The target is a CdiI immunity protein domain-containing protein from Corallococcus, possibly a single domain of it: MSGLPPDDVLADYLAQELRPDANRAQGMLNVLASLRQGRRERWDVTGETWSLELNRARASIHSEVAIPGRSQDLPLEEFEDAIRSWLEFMELSRAH

The starting design is an 84-residue minibinder: MSEEEEIERLKEALRRVILEAGGWAAVVPPKNRFIIGGAFPPEETLRALEHLIEREEDPFRKRVLRELYETFREVVRELRERRQ

The site on the target is largely helical. A hydrophobic surface formed by Leu10, Ala11, Leu14, Trp86, Phe89, Met90 and Leu92 is accompanied by the acidic Asp7, Glu78 and Asp81 and the polar Ser93 and His96. The binder meets it with two strands, their adjoining loops and its second helix. All structures here are computer models, and the effects on binding are predictions drawn from them, not measurements.

Every swap is in the binder. Each mutant is made from, and compared with, the working design, meaning the best one so far.

## Mutant 1

Changing phenylalanine 40 to methionine and threonine 45 to methionine makes the modelled interaction much weaker. From its loop, Phe40 rests against target Trp86, Phe89 and Met90, whereas Met40 reaches only Phe89. Position 45 touches that same target ring before and after. The lost aromatic coverage may matter, but the two swaps cannot be separated.

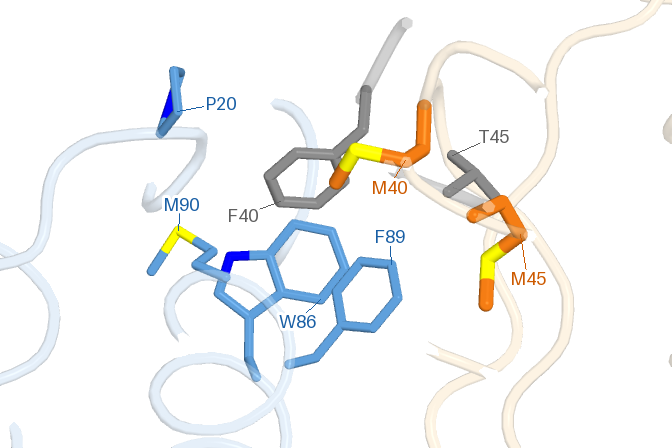
The Phe40Met and Thr45Met swaps near target Trp86, Phe89 and Met90, with old side chains gray, new ones orange and target residues blue. In every panel, a dashed line is a polar contact in that particular model; the discussion ignores those that don't recur across predictions.

## Mutant 2

Glutamate 44 to tyrosine, with alanine 48 to leucine, is predicted to be strongly deleterious. Both lie on the second helix, where Glu44 grazes target Ser93 and Ala48 sits against target Phe89, Leu92 and Ser93. The mutant cannot be placed reliably, so crowding by the larger side chains is only a guess.

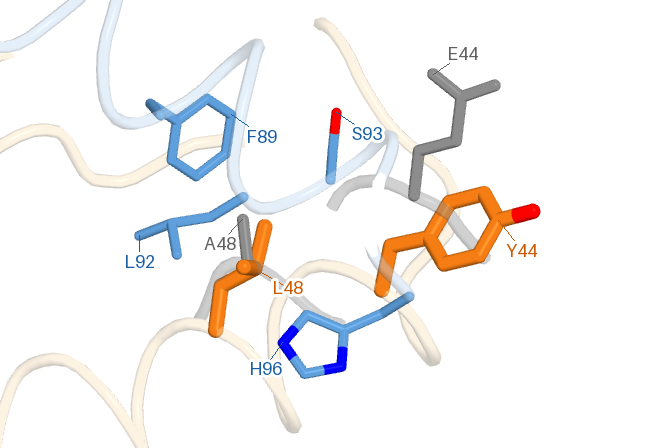
Glu44Tyr and Ala48Leu beside target Phe89, Leu92, Ser93 and His96.

## Mutant 3

With leucine 10 to isoleucine and leucine 52 to tryptophan, the modelled interface deteriorates. Ile10, on the first helix, finds target Met1 and Leu4. Trp52, on the second, keeps leucine's contacts with target Phe89 and Leu92 and adds a hydrogen bond to Glu88. However, binder Lys31 loses its backbone hydrogen bond to target Asp81, and packing loosens at binder Arg33 and Ala39. Local gains may come at a distant cost.

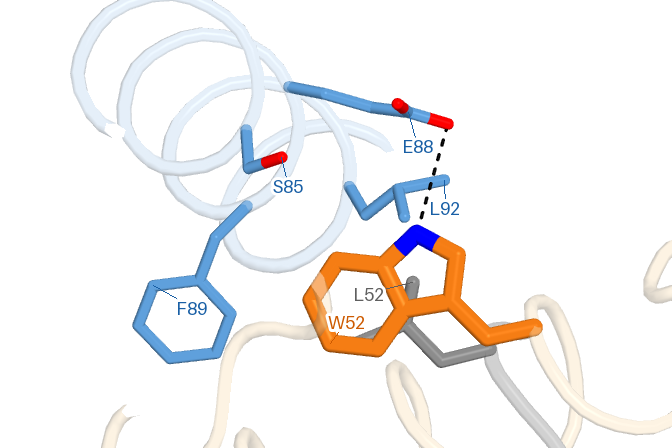
Leu52Trp among target Ser85, Glu88, Phe89 and Leu92.

## Mutant 4

Isoleucine 36 to valine and leucine 52 to asparagine give a weaker modelled interaction. On the second strand, Val36 exchanges a faint contact with target Ala11 for packing on Leu4. Asn52 leaves target Phe89 and only brushes Leu92, suggesting that a short polar group covers this hydrophobic patch poorly.

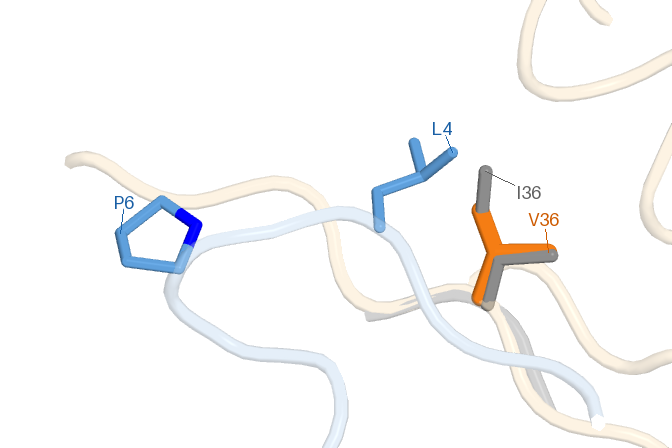
Ile36Val near target Leu4 and Pro6.

## Mutant 5

Methionine 1 to glycine, paired with isoleucine 36 to valine, is predicted to be deleterious. Neither residue at position 1 engages the target steadily, and Val36 merely skims target Ser2, Gly3 and Ala11. These contacts do not explain the loss.

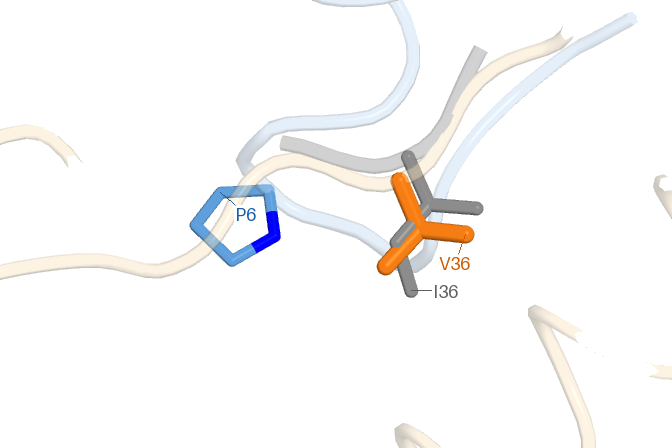
Ile36Val beside target Pro6.

## Mutant 6

When alanine 13 to leucine accompanies isoleucine 36 to valine, the modelled interface deteriorates. Position 13, on the first helix, shifts a glancing contact from target Pro5 to Leu4, while position 36 still grazes target Ala11. Val36 is common to three weaker mutants and so is suspect, though the contacts offer no clear cause.

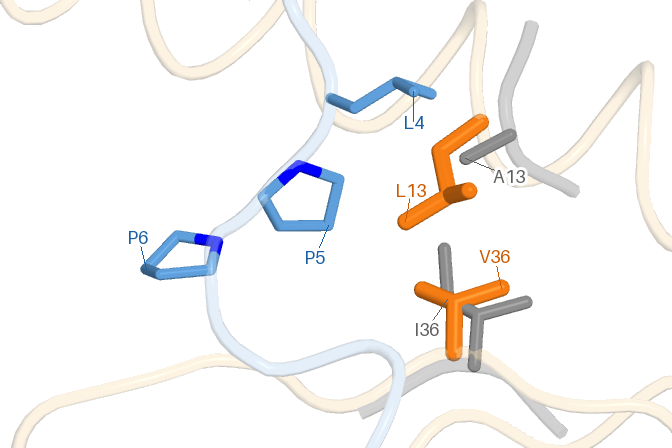
Ala13Leu and Ile36Val near target Leu4, Pro5 and Pro6.

## Mutant 7

Phenylalanine 40 to lysine and arginine 47 to threonine weaken the modelled interaction greatly. No dependable arrangement emerges. Lysine would bring a charge to the target's hydrophobic Trp86, Phe89 and Met90, and threonine is probably too short to reproduce the hydrogen bond from Arg47, on the second helix, to the target's Ser93 backbone.

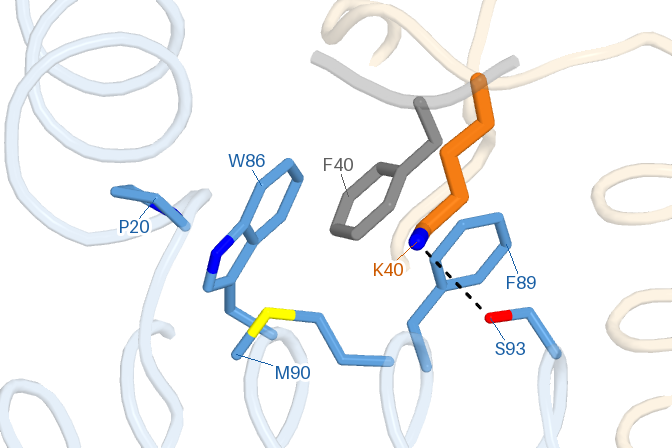
Phe40Lys near target Pro20, Trp86, Phe89, Met90 and Ser93.

## Mutant 8

With proline 30 to glycine and alanine 48 to asparagine, the modelled interface improves. In its loop, Gly30 gives up most of proline's packing on target Asp81, Ala82 and Ser85. Asn48 stays against target Phe89 and Leu92 and adds hydrogen bonds to the Phe89 backbone and to Ser93. Binder Arg47 loses its bond to target Ser93 and settles against His96, to which binder His51 now hydrogen bonds.

A compact amide seems well suited to this boundary between nonpolar and polar surface, although glycine may also contribute. Both swaps enter the working design.

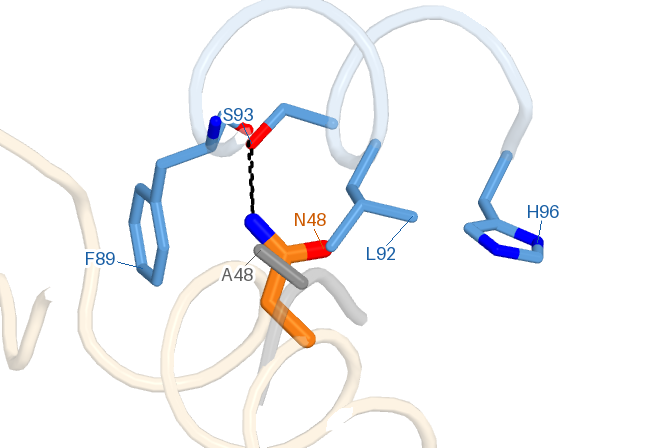
Ala48Asn among target Phe89, Leu92, Ser93 and His96.

## Mutant 9

Alanine 26 to arginine, together with arginine 47 to lysine, is predicted to be highly deleterious. The model finds no convincing fit. Ala26, on the first strand, lies against target Trp86 and Phe89, where a long charged side chain would probably be unwelcome. Lys47 preserves the charge but may not replace arginine's packing on target His96.

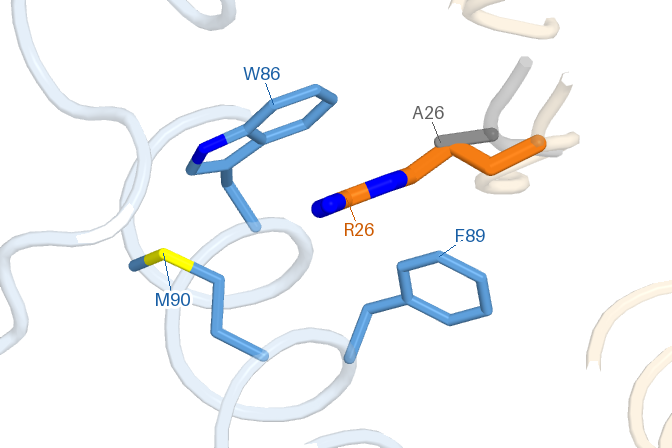
Ala26Arg facing target Trp86, Phe89 and Met90.

## Mutant 10

The modelled interaction gets far weaker with glycine 30 to valine and histidine 51 to isoleucine. Val30 presses on target Asp81 and Ala82, while its neighbor Lys31 stops packing on that aspartate. Ile51, on the second helix, loses the hydrogen bond to target His96 but touches both it and Leu92. A branched residue might distort the loop, though this pair alone cannot assign blame.

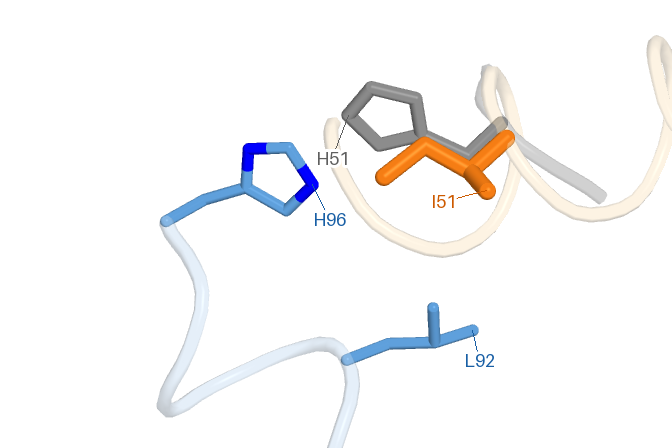
His51Ile beside target Leu92 and His96.

## Mutant 11

Glycine 30 to glutamate and isoleucine 36 to valine make the modelled interface deteriorate sharply. The binder's placement becomes uncertain. Gly30 lies close to target Asp81, so glutamate could introduce charge repulsion, on top of any cost from Val36.

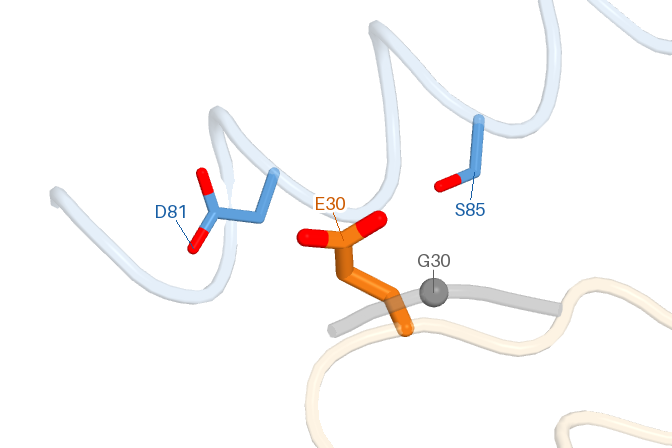
Gly30Glu near target Asp81 and Ser85.

## Mutant 12

Alanine 13 to valine with phenylalanine 40 to methionine is predicted to be roughly neutral. Val13 loses alanine's contacts with target Gly3 and Leu4. Met40 releases target Trp86 and Ser93 but holds both Phe89 and Met90, more than it manages in mutant 1. Methionine can apparently serve here in some settings, but the working design stays unchanged.

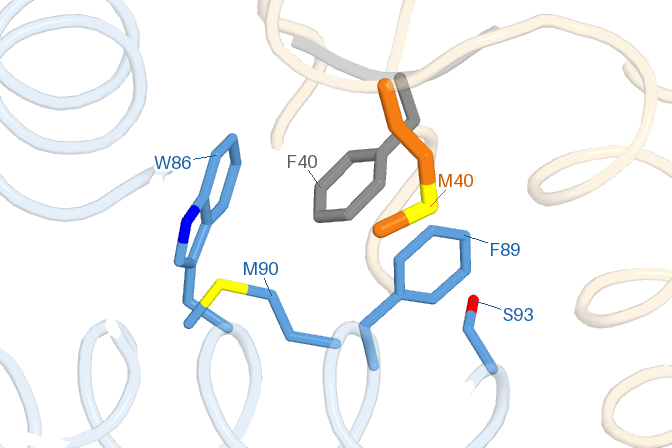
Phe40Met against target Trp86, Phe89, Met90 and Ser93.

## Mutant 13

Arginine 33 to proline and arginine 47 to glutamine produce a much weaker modelled interaction. The complex has no trustworthy geometry. Arg33, in a loop, forms salt bridges with target Asp7 and Glu78, which proline cannot make. Their removal is a plausible cause, but the swap at 47, opposite target His96, may share responsibility.

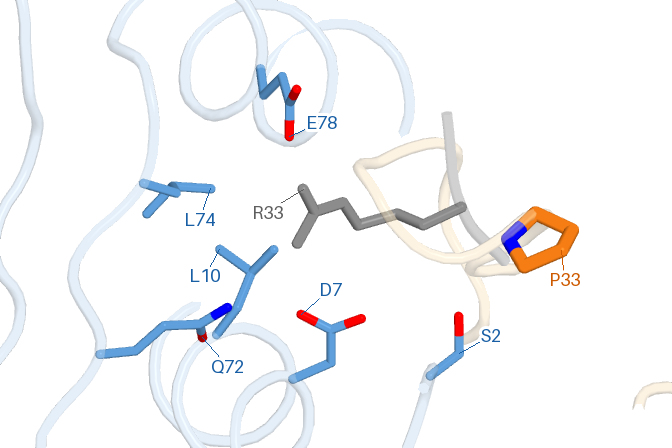
Arg33Pro, with the mutant overlaid on the working design's pose, near target Asp7, Leu10 and Glu78.

## Mutant 14

For valine 28 to leucine plus arginine 55 to glycine, the predicted effect is severely deleterious. No reliable binding mode is found. Val28, on the first strand, fits against target Ser85, Trp86 and Phe89, where leucine may be too long. Gly55 cannot keep arginine's salt bridge to target Glu88 and could destabilize the second helix.

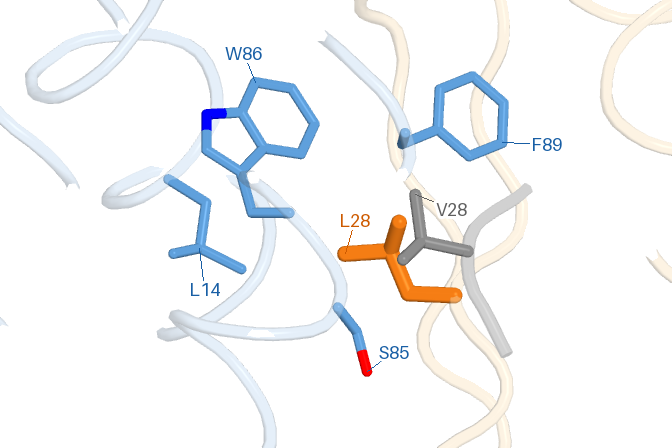
Val28Leu among target Leu14, Ser85, Trp86 and Phe89.

## Mutant 15

With phenylalanine 40 to methionine and arginine 47 to asparagine, the modelled interface deteriorates markedly. Met40 retains only target Phe89, Asn47 scarcely reaches target His96, and binder Thr45 loses its contact with target Phe89. Since Met40 is tolerated in mutant 12, the loss of Arg47, alone or in combination, is the likelier cause.

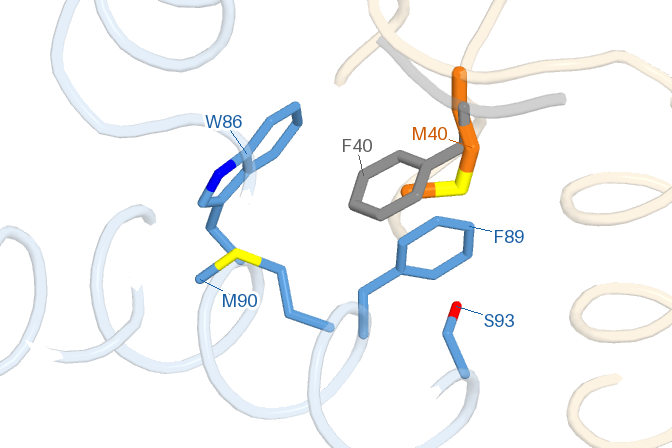
Phe40Met beside target Trp86, Phe89, Met90 and Ser93.

## Mutant 16

Glutamate 44 to lysine and histidine 51 to isoleucine make the modelled interaction stronger. Lys44 packs on target Ser93, which glutamate only grazes, and binder Asn48 also closes onto that serine. Ile51 trades histidine's contacts with target His96 for nonpolar packing on Leu92. The gain comes despite lost contacts with target Arg19 and between binder Ala39 and target Trp86.

Both swaps join the working design. Because Ile51 also appears in mutant 10, that earlier decline now points more toward Val30.

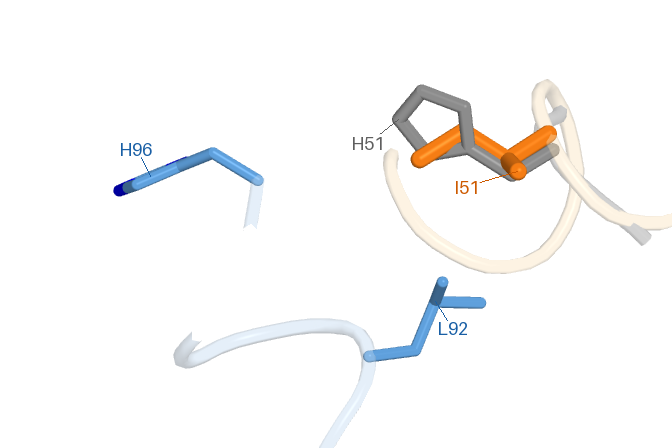
His51Ile next to target Leu92 and His96.

## Mutant 17

Phenylalanine 34 to asparagine, with asparagine 48 to tryptophan, is predicted to be very deleterious. The model cannot settle on a position for the binder. Trp48 probably overfills the space where asparagine hydrogen bonds to target Phe89 and Ser93. Phe34, on the second strand, makes no lasting target contact but might support the fold.

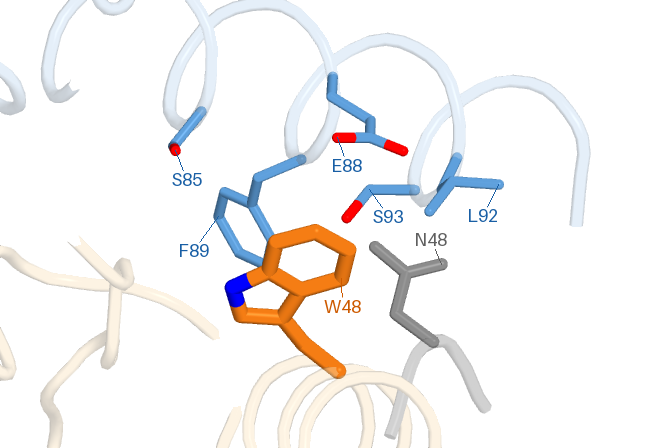
Asn48Trp near target Ser85, Glu88, Phe89, Leu92 and Ser93.

## Mutant 18

Phenylalanine 34 to leucine and isoleucine 51 to phenylalanine leave the modelled interaction far weaker. Leu34 just brushes target Gly3, Phe51 keeps the contact with target Leu92, and binder Arg55 gains a salt bridge to target Glu88. The binder shifts as a whole, perhaps through added bulk or altered internal packing, but the contacts themselves do not account for the decline.

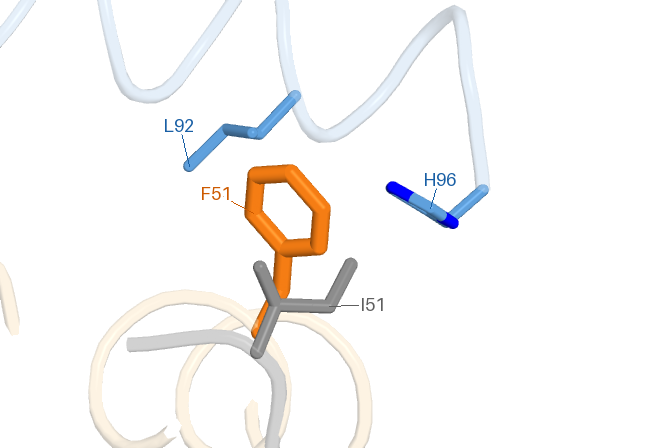
Ile51Phe beside target Leu92 and His96.

## Mutant 19

With isoleucine 7 to valine and glycine 37 to alanine, the modelled interface improves. Position 7, on the first helix, has no steady target contact either way. On the second strand, Gly37 hardly reaches target Ala11 and Trp86, whereas Ala37 packs on both. The added methyl group plausibly fills a small gap, although binder Ile35 leaves target Trp86 and Asn48 loses one hydrogen bond to target Ser93. Both swaps are kept.

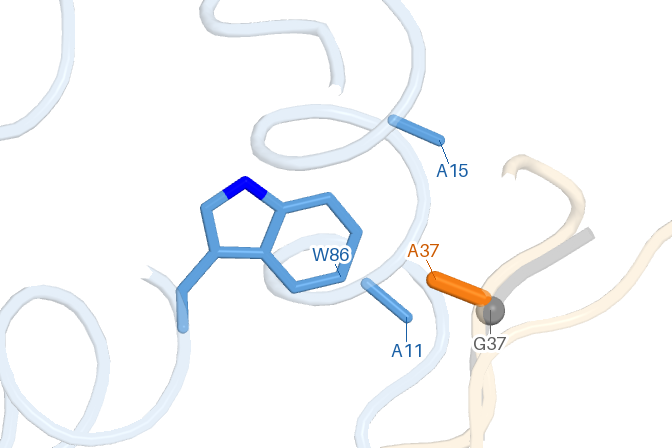
Gly37Ala among target Ala11, Ala15 and Trp86.

## The resulting design

The best design overall is mutant 19: MSEEEEVERLKEALRRVILEAGGWAAVVPGKNRFIIAGAFPPEKTLRNLEILIEREEDPFRKRVLRELYETFREVVRELRERRQ

It carries Val7, Gly30, Ala37, Lys44, Asn48 and Ile51. Its interface is modelled with confidence, and its predicted interaction is far stronger than that of the starting design.

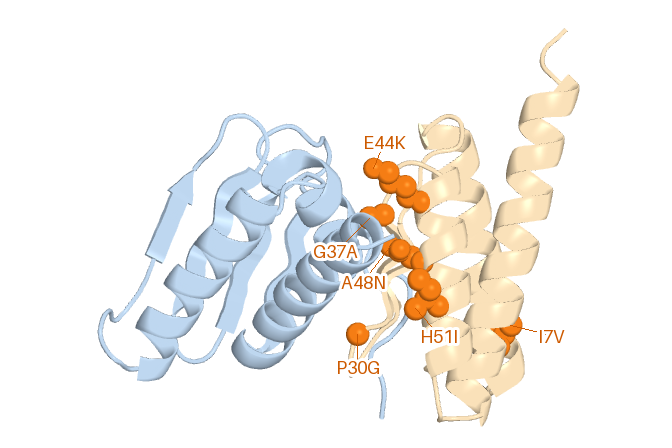
The whole final complex, with the target pale blue, the binder pale orange and side chains that differ from the start shown as orange spheres.

Because the swaps come in pairs, preferences at single positions remain inferences. The predictions favor close nonpolar coverage of target Trp86, Phe89 and Leu92: small side chains at binder positions 26 and 37, valine at 28, phenylalanine at 40 (methionine is only sometimes tolerated), and aliphatic residues at 51 and 52. Binder Ile35 extends this coverage to target Ala11, Leu14 and Ala82.

Around that core, the predictions favor binder Arg33 against target Asp7 and Glu78, and Gly30 beside the backbone hydrogen bond from Lys31 to target Asp81. On the second helix they favor Asn48 bonding to the backbone of target Phe89 and Ser93, Lys44 against target Ser93, and Arg47 against target His96.

They disfavor charge at binder positions 26 and 40, bulky hydrophobic residues at 48, larger aromatic rings at 51 and 52, and valine or glutamate at 30. Binder Phe34, Ile36 and Arg47 are best retained, since every mutant that replaces one of them is predicted to bind more weakly.